# Fitting an antibody to the helices of FlgN

The starting design is an antibody Fv that lies across the helices of the flagellar protein FlgN from Bacillota. All structures and binding effects here are computed, and none has been measured.

Target: MDINRYTTEELLSLAEAKRESLNQALRLTQAMLEVLAGETPEYIEVLLDERQHCFDKVEEINRSYDLLYINVREQLSPEGFALVRSIEQAALEIGRSIQVVDKEVSEGMHALLSELRQKLVNVNTGKKGLAAYSQHEQPGEGVLVDEKK

Starting design: VH: DVQLQESGPSLVKPSQTLSLTCSVTGDSITSGNWSWIRKFPGNRLEYMGYVSSNGYPYYNPSLKSRISITRDTSKNQYYLDLNSVTTEDTATYYCANDYKYYWGQGTLVTVSA VL: DIVLTQSPATLSVTPGNSVSLSCRASQSIYLGLHWYQQKSHESPRLLIKFAIIRASGIPSRFSGSGSGTDFTLSINSVETEDFGMYFCQQNYQDPFTFGGGTKLEIK

In silico complex, binder last:
């Protein structure tokens, strides 16, 4: 094999592996949005951990890619360079999509936390009311104030 | 609502090219990866390849130079061409979205003389 | 290629009983495994994604577990509509691959 050809194939292989890992990260990010909408947030941590594996793999690929590219860039054919650039552009587009969906996930997480805080405040207000009620003369036997909130 | 519908011939002669169309409604084929999968007699599934959101194709190496997956974004359709078919290519062919896991209904293609 | 090995090939079960289906990967795929159901004359239906997450609209009697190389689909209290083929699929690494399937049939 021509050495330039072999080097181009290595760059293409790394670029394709990066795109593959970013596609998986996008799928995981979409799954996070779905579990927030379905009110099953217990899966978020597992999905984040799995997505981190994808990002770690991309970081490894970037290091290998940058080293290889520096050493052989002047030897790339115009066709090889155009193909590598096309795959790199596709990876950038996937990265932008991840950012857009992640912003929606972040907004959903903040909305969930805000709802939980408001419910906690409401519980504390109820506890204060019950304490005040217990410090005063109670009305007749058998009357229960709201059962469990 | 995303729907995928396969269309094309149900009978193809050996050595000819099998050509199928997937028509997509409810989503853009420029969003996500759009794939072809086939199911052989005996319930074995094979992932054939996909076209990515920017039109770049990926093929299962087992199909090498026989396969081509292309698209027409103006029609929101993508295509399978499988060259030099044999009776071993007899299968139900599905189009699918890798991203949201939607599948078409499938179309049986028989390769016989 | 990553080989997915499903076992058993066939499960006979009386409705109401519970079953577990196995899928083993030839190398770690982390959580990159998905479970599909396919009934006669229908397209595959996603049951579980990323090994453990039940897809929208799937009954709670279906659950997935495992990571890495060993994965399990569990069906609690099998119902008559559950009979059919079950496939695992990995999308962790190209080329994506499917298991050979498990047929769930009435005893």
């Amino acid at each position: 094999m021509d050495i330039n050809r072999y080097t181009t194939e290595e760059l293409l292989s790394l670029a394709e592996a990066k795109r593959e890992s970013l596609n998986q990260a996008l799928r995981l990010t979409q799954a996070m949005l779905e579990v927030l909408a379905g009110e099953t947030p217990e899966y978020i941590e597992v999905l984040l951990d799995e997505r981190q594996h994808c990002f770690d793999k991309v970081e490894e690929i970037n290091r290998s890619y940058d080293l290889l590219y520096i050493n052989v860039r002047e030897q790339l054919s115009p066709e090889g360079f155009a193909l590598v650039r096309s795959i790199e552009q596709a990876a950038l587009e996937i990265g932008r999509s991840i950012q857009v969906v992640d912003k929606e996930v972040s907004e959903g997480m903040h909305a969930l936390l805000s709802e939980l805080r408001q419910k906690l405040v409401n519980v504390n207000t109820g506890k204060k009311g019950l304490a005040a009620y217990s410090q005063h003369e109670q009305p007749g036997e058998g009357v229960l104030v709201d059962e469990k909130k | 609502d995303v729907q995928l519908q396969e269309s094309g011939p149900s009978l193809v002669k050996p050595s000819q090219t099998l050509s199928l169309t997937c028509s997509v409604t409810g989503d853009s084929i420029t969003s996500g990866n759009w794939s072809w999968i086939r199911k052989f007699p005996g319930n074995r599934l094979e992932y054939m390849g996909y076209v990515s959101s920017n039109g770049y194709p990926y093929y299962n190496p087992s199909l090498k130079s026989r396969i081509s997956i292309t698209r027409d974004t103006s029609k929101n359709q993508y295509y399978l061409d499988l060259n030099s078919v044999t009776t071993e290519d007899t299968a139900t062919y599905y189009c699918a979205n890798d991203y949201k896991y939607y599948w078409g209904q499938g179309t049986l293609v028989t390769v016989s003389a | 290629d990553i080989v997915l090995t499903q076992s058993p090939a066939t499960l006979s079960v009386t409705p109401g009983n519970s079953v577990s289906l196995s899928c083993r990967a030839s190398q770690s795929i982390y959580l990159g495994l998905h479970w599909y159901q396919q009934k006669s004359h229908e397209s595959p239906r996603l049951l579980i994604k990323f090994a453990i997450i039940r897809a929208s609209g799937i009954p709670s009697r279906f659950s997935g577990s495992g990571s890495g190389t060993d994965f399990t689909l569990s069906i609690n209290s099998v119902e008559t509509e559950d009979f059919g083929m079950y496939f695992c699929q990995q999308n962790y690494q190209d080329p994506f691959t499917f298991g050979g399937g498990t047929k769930l049939e009435i005893k």

H: and L: mark the antibody's heavy and light chains, each numbered sequentially. Residues without a prefix belong to FlgN.

On the heavy side, H:Y56 rests against R19 and I87, and H:Y99 against L26 and Q30. The light chain's CDR-L2 covers a largely hydrophobic patch including L28, A31, Y43, V46 and L47. Around it, L:K49 forms a salt bridge with E34, while CDR-L1 reaches E50 and CDR-L3 reaches E20 and Q24.

## 1. What happens at lightly engaged heavy-chain positions?

The variant is H:N33->L + H:Y58->E + H:D98->E. H:N33 grazes N23 and R27, H:Y58 grazes R19, and H:D98 just reaches R27.

Result: It is expected to be a weaker binder than the start. H:E58 forms a salt bridge with R19 but also sits near E16, where repulsion may offset the gain. H:L33 and H:E98 contribute little contact.

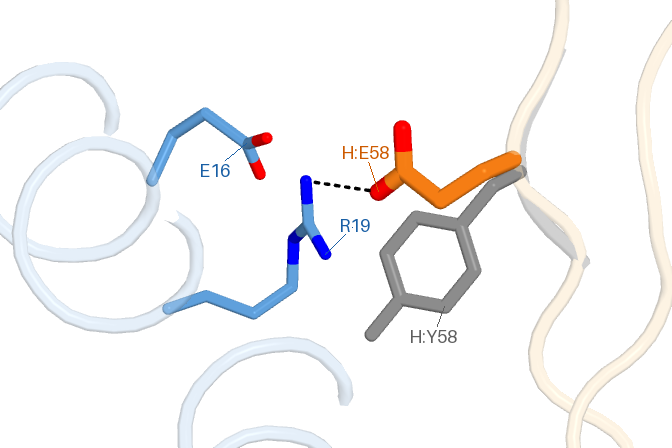
H:Y58->E beside E16 and R19, with the old side chain gray, the new one orange and target residues blue. Dashes in these pictures mark polar contacts in a single prediction; only those that persist from model to model count as bonds in the text.

## 2. Can two tyrosines and a leucine be exchanged?

In H:Y50->R + L:L31->Q + L:Y92->L, the tyrosines being replaced are loosely engaged, H:Y50 with N23 and L:Y92 with E20 and K57. L:L31 lies against E50 and hydrogen-bonds to it through the backbone.

Result: A much weaker binder is expected. No reliable pose emerges, so the loss cannot be traced to particular contacts.

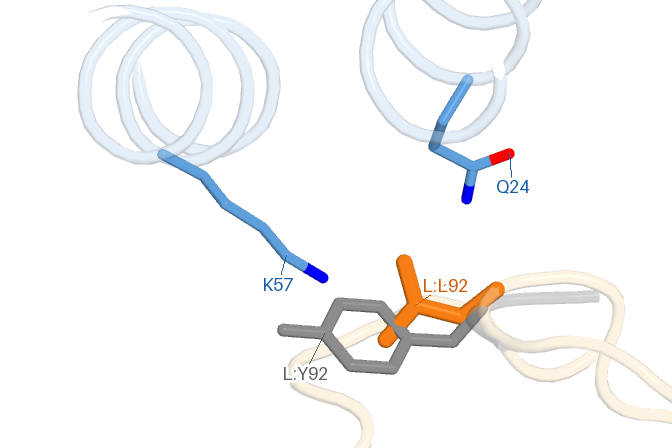
L:Y92->L with Q24 and K57.

## 3. How do swaps among rings and branched side chains fare?

This variant combines H:Y56->I + L:Y30->F + L:I53->V + L:Y92->H. H:Y56 bonds to E16 and leans on R19 and I87, while L:I53 covers Y43 and L47. L:Y30 brushes E50, and L:Y92 brushes E20 and K57.

Result: The prediction is a weaker binder. L:F30 meets E50, L:V53 meets E34 and L:H92 meets Q24. H:I56 moves to Q89 and A90, and L:D94 stops packing against E20. Giving up the R19 and I87 contacts is a plausible cost.

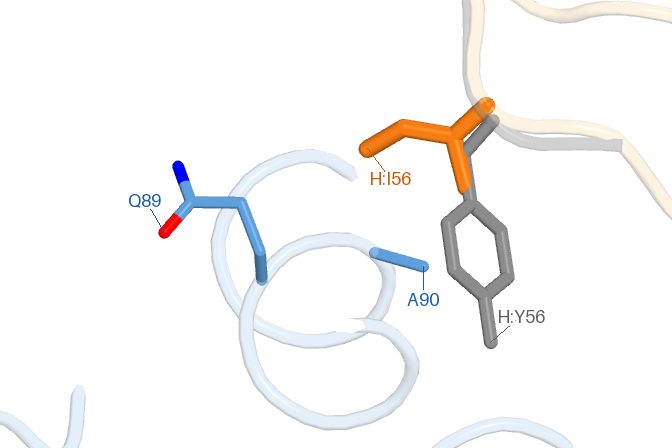
H:Y56->I with Q89 and A90.

## 4. What do smaller side chains do on both chains?

H:N54->S + H:Y99->N joins L:Y30->F + L:I53->V. In CDR-H2, H:N54 hardly reaches A90 and E93, while H:Y99 in CDR-H3 covers L26 and Q30. L:Y30 again starts at the edge of E50, and L:I53 on Y43 and L47.

Result: This is expected to be a stronger binder, and all four changes enter the running best. H:S54 and neighboring H:S53 hydrogen-bond to E93, whose carboxylate suits hydroxyl donors. L:F30 settles against L28 and E50, L:V53 touches E34, and H:N99 only skims Q30. The light-chain pair also appeared in variant 3, so it does not ensure a gain.

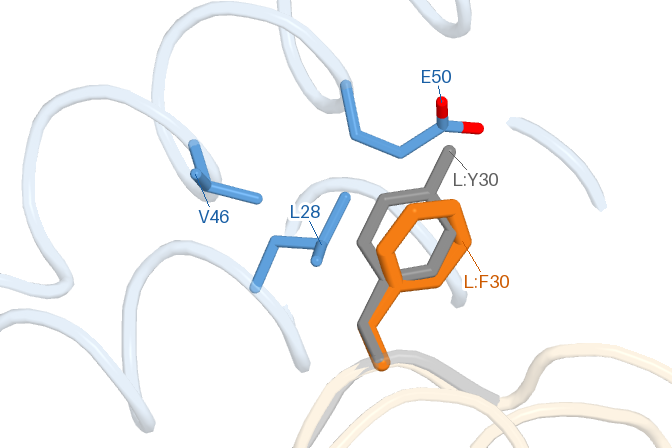
L:Y30->F with L28, V46 and E50.

## 5. How do asparagine and threonine compare here?

The changes are H:S54->N + L:I52->T. H:S54 hydrogen-bonds to E93, and L:I52 sits against Y43.

Result: The variant is expected to bind more weakly than the running best. H:N54 touches E93 without bonding, L:T52 has no lasting contact, and H:Y56 loses a hydrogen bond to R19. Threonine may be too polar for the hydrophobic patch, though either change could be responsible.

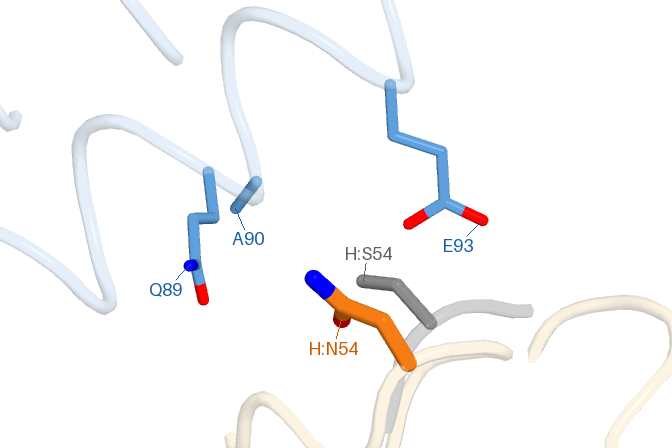
H:S54->N with Q89, A90 and E93.

## 6. What about a charge in CDR-L1 and a hydroxyl in CDR-L3?

Here the variant is L:L31->R + L:F96->Y. In the running best, L:L31 touches Y43 and L47, and L:F96 lies against R27.

Result: A stronger binder is expected, and both changes are carried forward. The pose shifts, placing L:R31 along V46 and E50 with a backbone hydrogen bond to E50. Arginine's long stem and positive tip plausibly suit this boundary between hydrophobic and acidic surface, although no salt bridge appears. L:Y96 bonds to E20 and R27, H:Y50 to E20, and H:N99 to Q30. Meanwhile, the bonds from H:S53 to E93 and H:Y56 to R19 disappear.

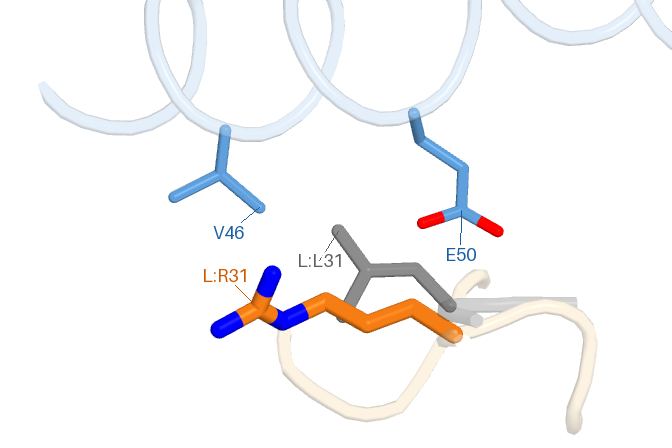
L:L31->R with V46 and E50.

## 7. What follows from trimming three contact residues?

The variant is H:Y56->L + L:I52->V + L:Y96->F. H:Y56 bonds to E16 and touches R19, I87 and A90. L:I52 rests on V46, and L:Y96 bonds to E20 and R27.

Result: It is expected to be a stronger binder and becomes the running best. H:L56 nestles among R19, S86 and I87, and both it and H:P57 make backbone hydrogen bonds with R19. Leucine may let the loop sit closer. L:V52 keeps V46, and L:F96 returns to R27. H:Y50 loses its bonds to R19 and E20, but L:Q93 and L:D94 gain contacts with E20. Evidently the L:Y96 hydroxyl is dispensable in this combination.

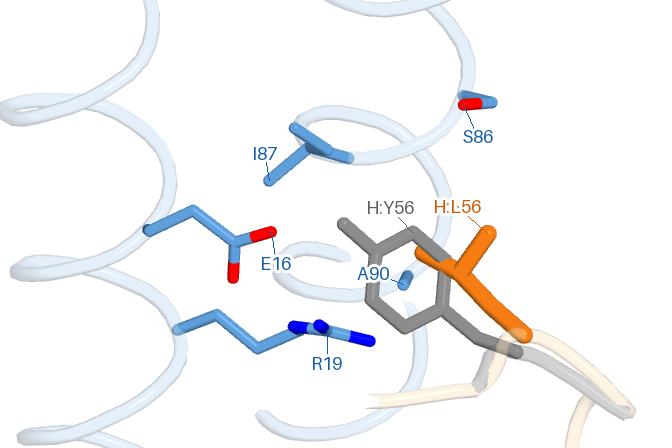
H:Y56->L with E16, R19, S86, I87 and A90.

## 8. Does extra size matter near R19 and E20?

Both residues grow in H:L56->F + L:D94->E. H:L56 contacts R19, S86 and I87. L:D94 makes a backbone hydrogen bond with E20 despite their like charges.

Result: Predicted binding is about the same, so the running best stays. H:F56 covers R19, I87 and A90. L:E94 gains a salt bridge with R19 but remains near E20, and H:Y50 also bonds to R19. The backbone bonds at H:56, H:57 and L:94 vanish, so gains and losses may cancel.

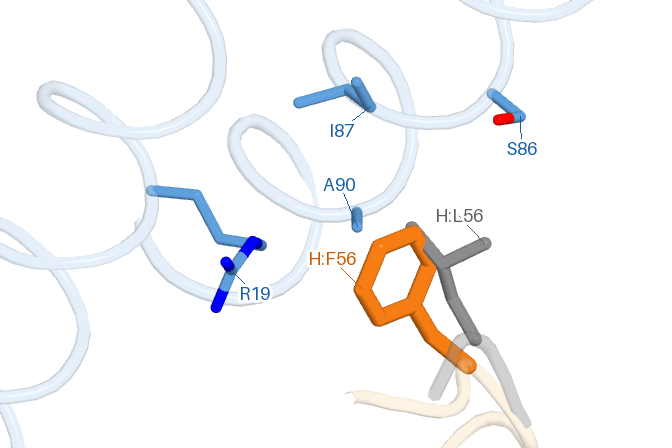
H:L56->F with R19, S86, I87 and A90.

## 9. What does a side chain do in place of glycine?

This variant pairs H:S54->N + L:G32->D. H:S54 now only grazes A90 and E93, while the backbone of L:G32 hydrogen-bonds to E50.

Result: The expectation is a much weaker binder. The antibody adopts a different pose, with L:D32 at Y69 and R73 and H:N54 making no persistent contact. A new carboxylate beside E50 would bring both crowding and repulsion, which probably disfavors the original site.

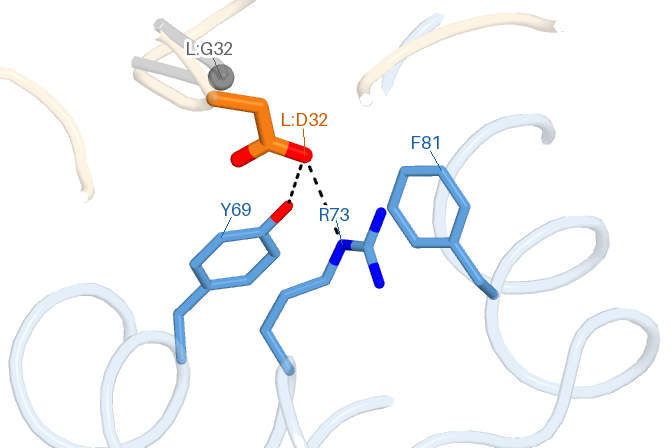
L:G32->D with Y69, R73 and F81.

## 10. How do changes across all three light-chain loops combine?

The set is L:I29->L + L:V53->R + L:S56->N + L:F96->Y. L:V53 now covers Y43 and L47, and L:F96 touches R27. L:I29 and L:S56 only skirt E50 and E34, respectively.

Result: This one is expected to be a far weaker binder, with no dependable pose. L:Y96 was accommodated in variant 6, so suspicion falls more on the charged L:R53 entering a hydrophobic patch, though that change is not isolated.

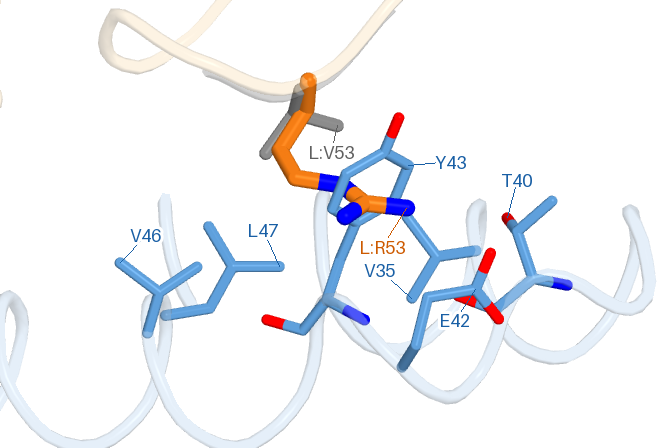
L:V53->R with V35, Y43, V46 and L47.

## 11. What if the ring in CDR-L2 becomes an amide?

In H:D98->K + L:F50->Q + L:V52->L, the most connected residue is L:F50, which touches Q24, R27, L28, A31 and L47. H:D98 lies at the fringe of R27, and L:V52 sits on V46.

Result: A much weaker binder is predicted, and its placement is uncertain. Glutamine probably cannot replace the ring's broad nonpolar surface. H:K98 could also repel R27.

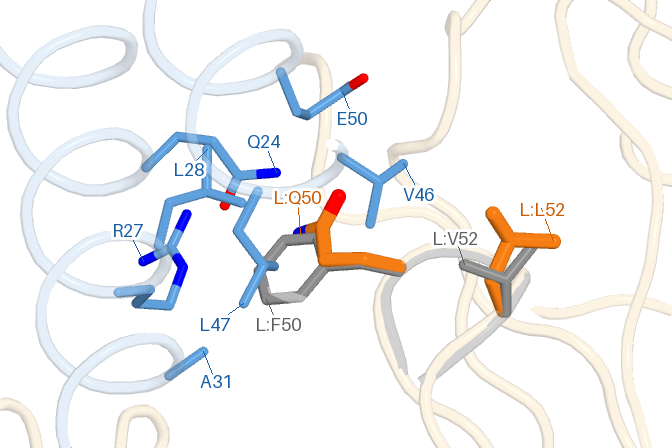
L:F50->Q + L:V52->L with Q24, R27, L28, A31, V46, L47 and E50.

## 12. How do two starting residues behave in the current setting?

The variant is H:L56->Y + L:R31->L. H:L56 holds R19, S86 and I87, while L:R31 runs along V46 and E50.

Result: It is expected to be a weaker binder. The pose shifts, with H:Y56 bonding to E16 and L:L31 returning to Y43 and L47. H:S52 and H:S53 gain bonds to E93, but H:N33 and H:Y50 lose theirs to N23, and H:P57 releases R19. This suggests that bonding to E93 does not make up for the other contacts.

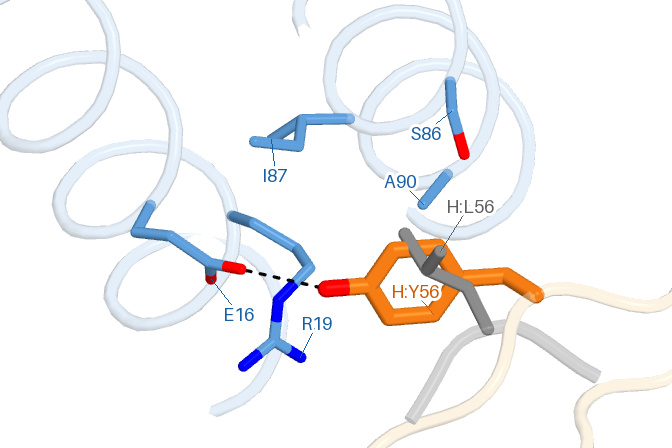
H:L56->Y with E16, R19, S86, I87 and A90.

## 13. What does a more hydrophobic rim do?

The changes are H:Y50->W + H:S54->W + L:Y92->F + L:D94->V. H:Y50 bonds to N23, and L:D94 lies against E20 with a backbone bond. H:S54 lightly touches A90 and E93, as L:Y92 does E20, Q24 and K57.

Result: Binding is expected to be much weaker, and no convincing pose is found. Bulky, nonpolar groups may fit poorly on this largely polar surface, even though L:V94 removes a like charge near E20.

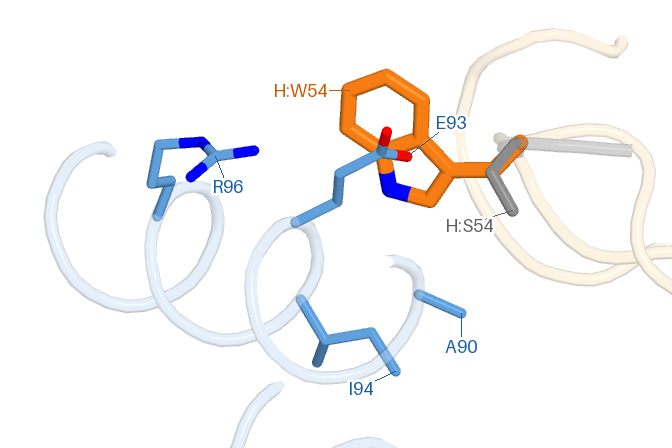
H:S54->W with A90, E93, I94 and R96.

## 14. Can four side chains grow together?

This variant combines H:L56->Y + H:N99->K + L:V52->I + L:V53->I. H:L56 contacts R19, S86 and I87, and H:N99 hydrogen-bonds to Q30. The valines cover V46, Y43 and L47.

Result: A far weaker binder is expected. The isoleucines keep their patch, and H:D98 gains a salt bridge with R27. However, H:Y56 leaves R19 for L83 and I87, and H:K99 only brushes Q30 and E34. H:N33 and H:P57 lose their bonds, and L:F50 loses A31. Together, the larger residues may disturb the fit.

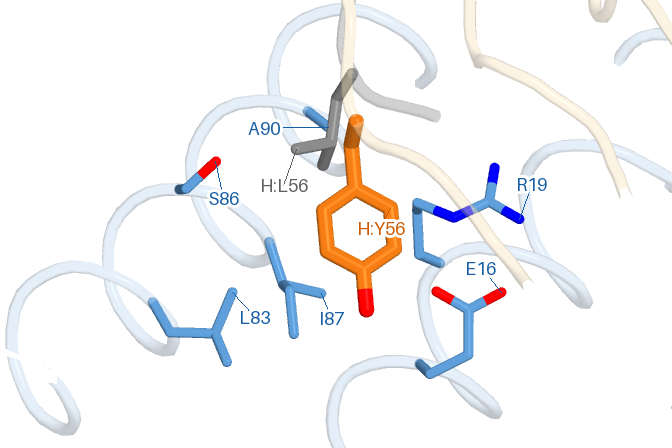
H:L56->Y with E16, R19, L83, S86, I87 and A90.

## 15. How does a different set of polar side chains fare?

The set is H:S54->R + H:N99->Q + L:R31->Y + L:N91->Q. H:S54 grazes A90 and E93, H:N99 bonds to Q30, and L:R31 contacts V46 and E50. L:N91 bonds to Q24 and, through the backbone, to R27.

Result: The variant is expected to be a much weaker binder, with no trustworthy pose. Glutamine keeps asparagine's amide but extends its reach, which may spoil the bonding geometry. The other changes could matter as much.

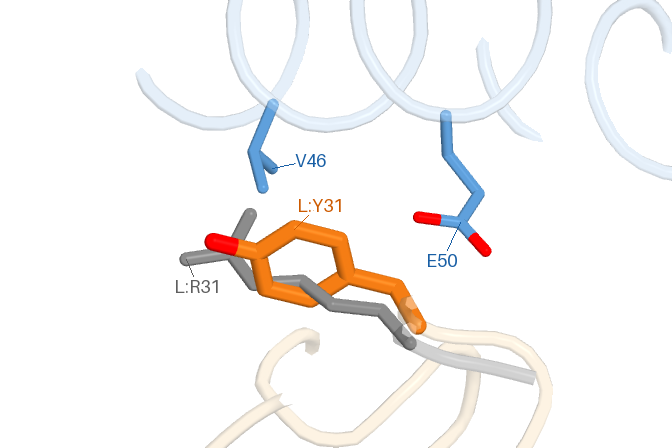
L:R31->Y with V46 and E50.

## 16. What do two conservative swaps do?

In H:S54->A + H:D98->E, both old residues make only slight contact, H:S54 with A90 and E93 and H:D98 with R27.

Result: The prediction is a weaker binder. H:E98 forms a salt bridge with R27, and H:A54 has no stable contact. L:N91 loses its backbone bond to R27, H:L56 loses I87, and L:Q93 loses E20. The new bridge may come at the expense of the surrounding fit.

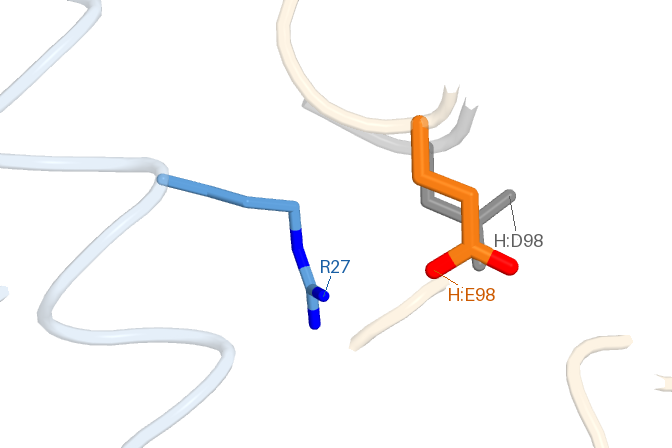
H:D98->E with R27.

## What the predictions favor against FlgN

The best design is variant 7, expected to be a much stronger binder than the start, with a confidently modelled interface. It carries H:N54->S + H:Y56->L + H:Y99->N + L:Y30->F + L:L31->R + L:I52->V + L:I53->V.

Final design: VH: DVQLQESGPSLVKPSQTLSLTCSVTGDSITSGNWSWIRKFPGNRLEYMGYVSSSGLPYYNPSLKSRISITRDTSKNQYYLDLNSVTTEDTATYYCANDNKYYWGQGTLVTVSA VL: DIVLTQSPATLSVTPGNSVSLSCRASQSIFRGLHWYQQKSHESPRLLIKFAVVRASGIPSRFSGSGSGTDFTLSINSVETEDFGMYFCQQNYQDPFTFGGGTKLEIK

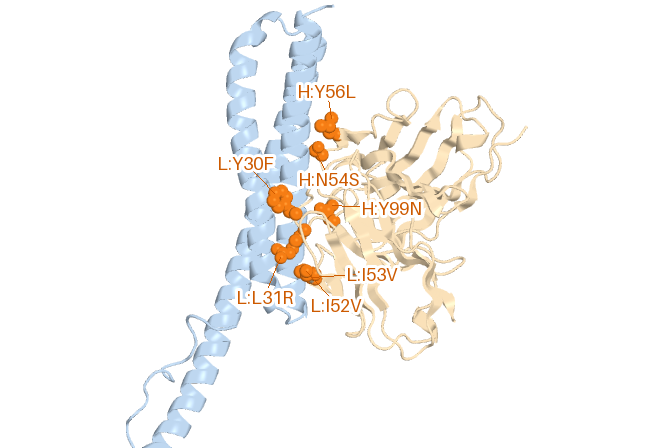
The final complex, with FlgN pale blue, the antibody pale orange and side chains that differ from the start as orange spheres.

Changes were always made in groups, so preferences at single positions are inferences. The predictions favor a nonpolar CDR-L2, with the L:F50 ring against R27, L28, A31 and L47, and valines at L:52 and L:53 over Y43, V46 and L47. Beside it, L:F30 touches H53, while L:R31 and the tiny L:G32 meet E50. L:F96 also rests on R27.

Polar partners surround this core: L:K49 for E34, L:N91 for Q24 and R27, H:N99 for Q30, and H:N33 and H:Y50 for N23. H:56 suits leucine against R19 and I87, with phenylalanine comparable when paired with L:E94. Serine is the favored residue at H:54.

The predictions argue against polar or charged replacements at L:50, L:52 and L:53, an acid at L:32, and wholesale enlargement of the rim. They also caution against judging a change by a new salt bridge, since none of the variants whose changes added one is predicted to bind more strongly.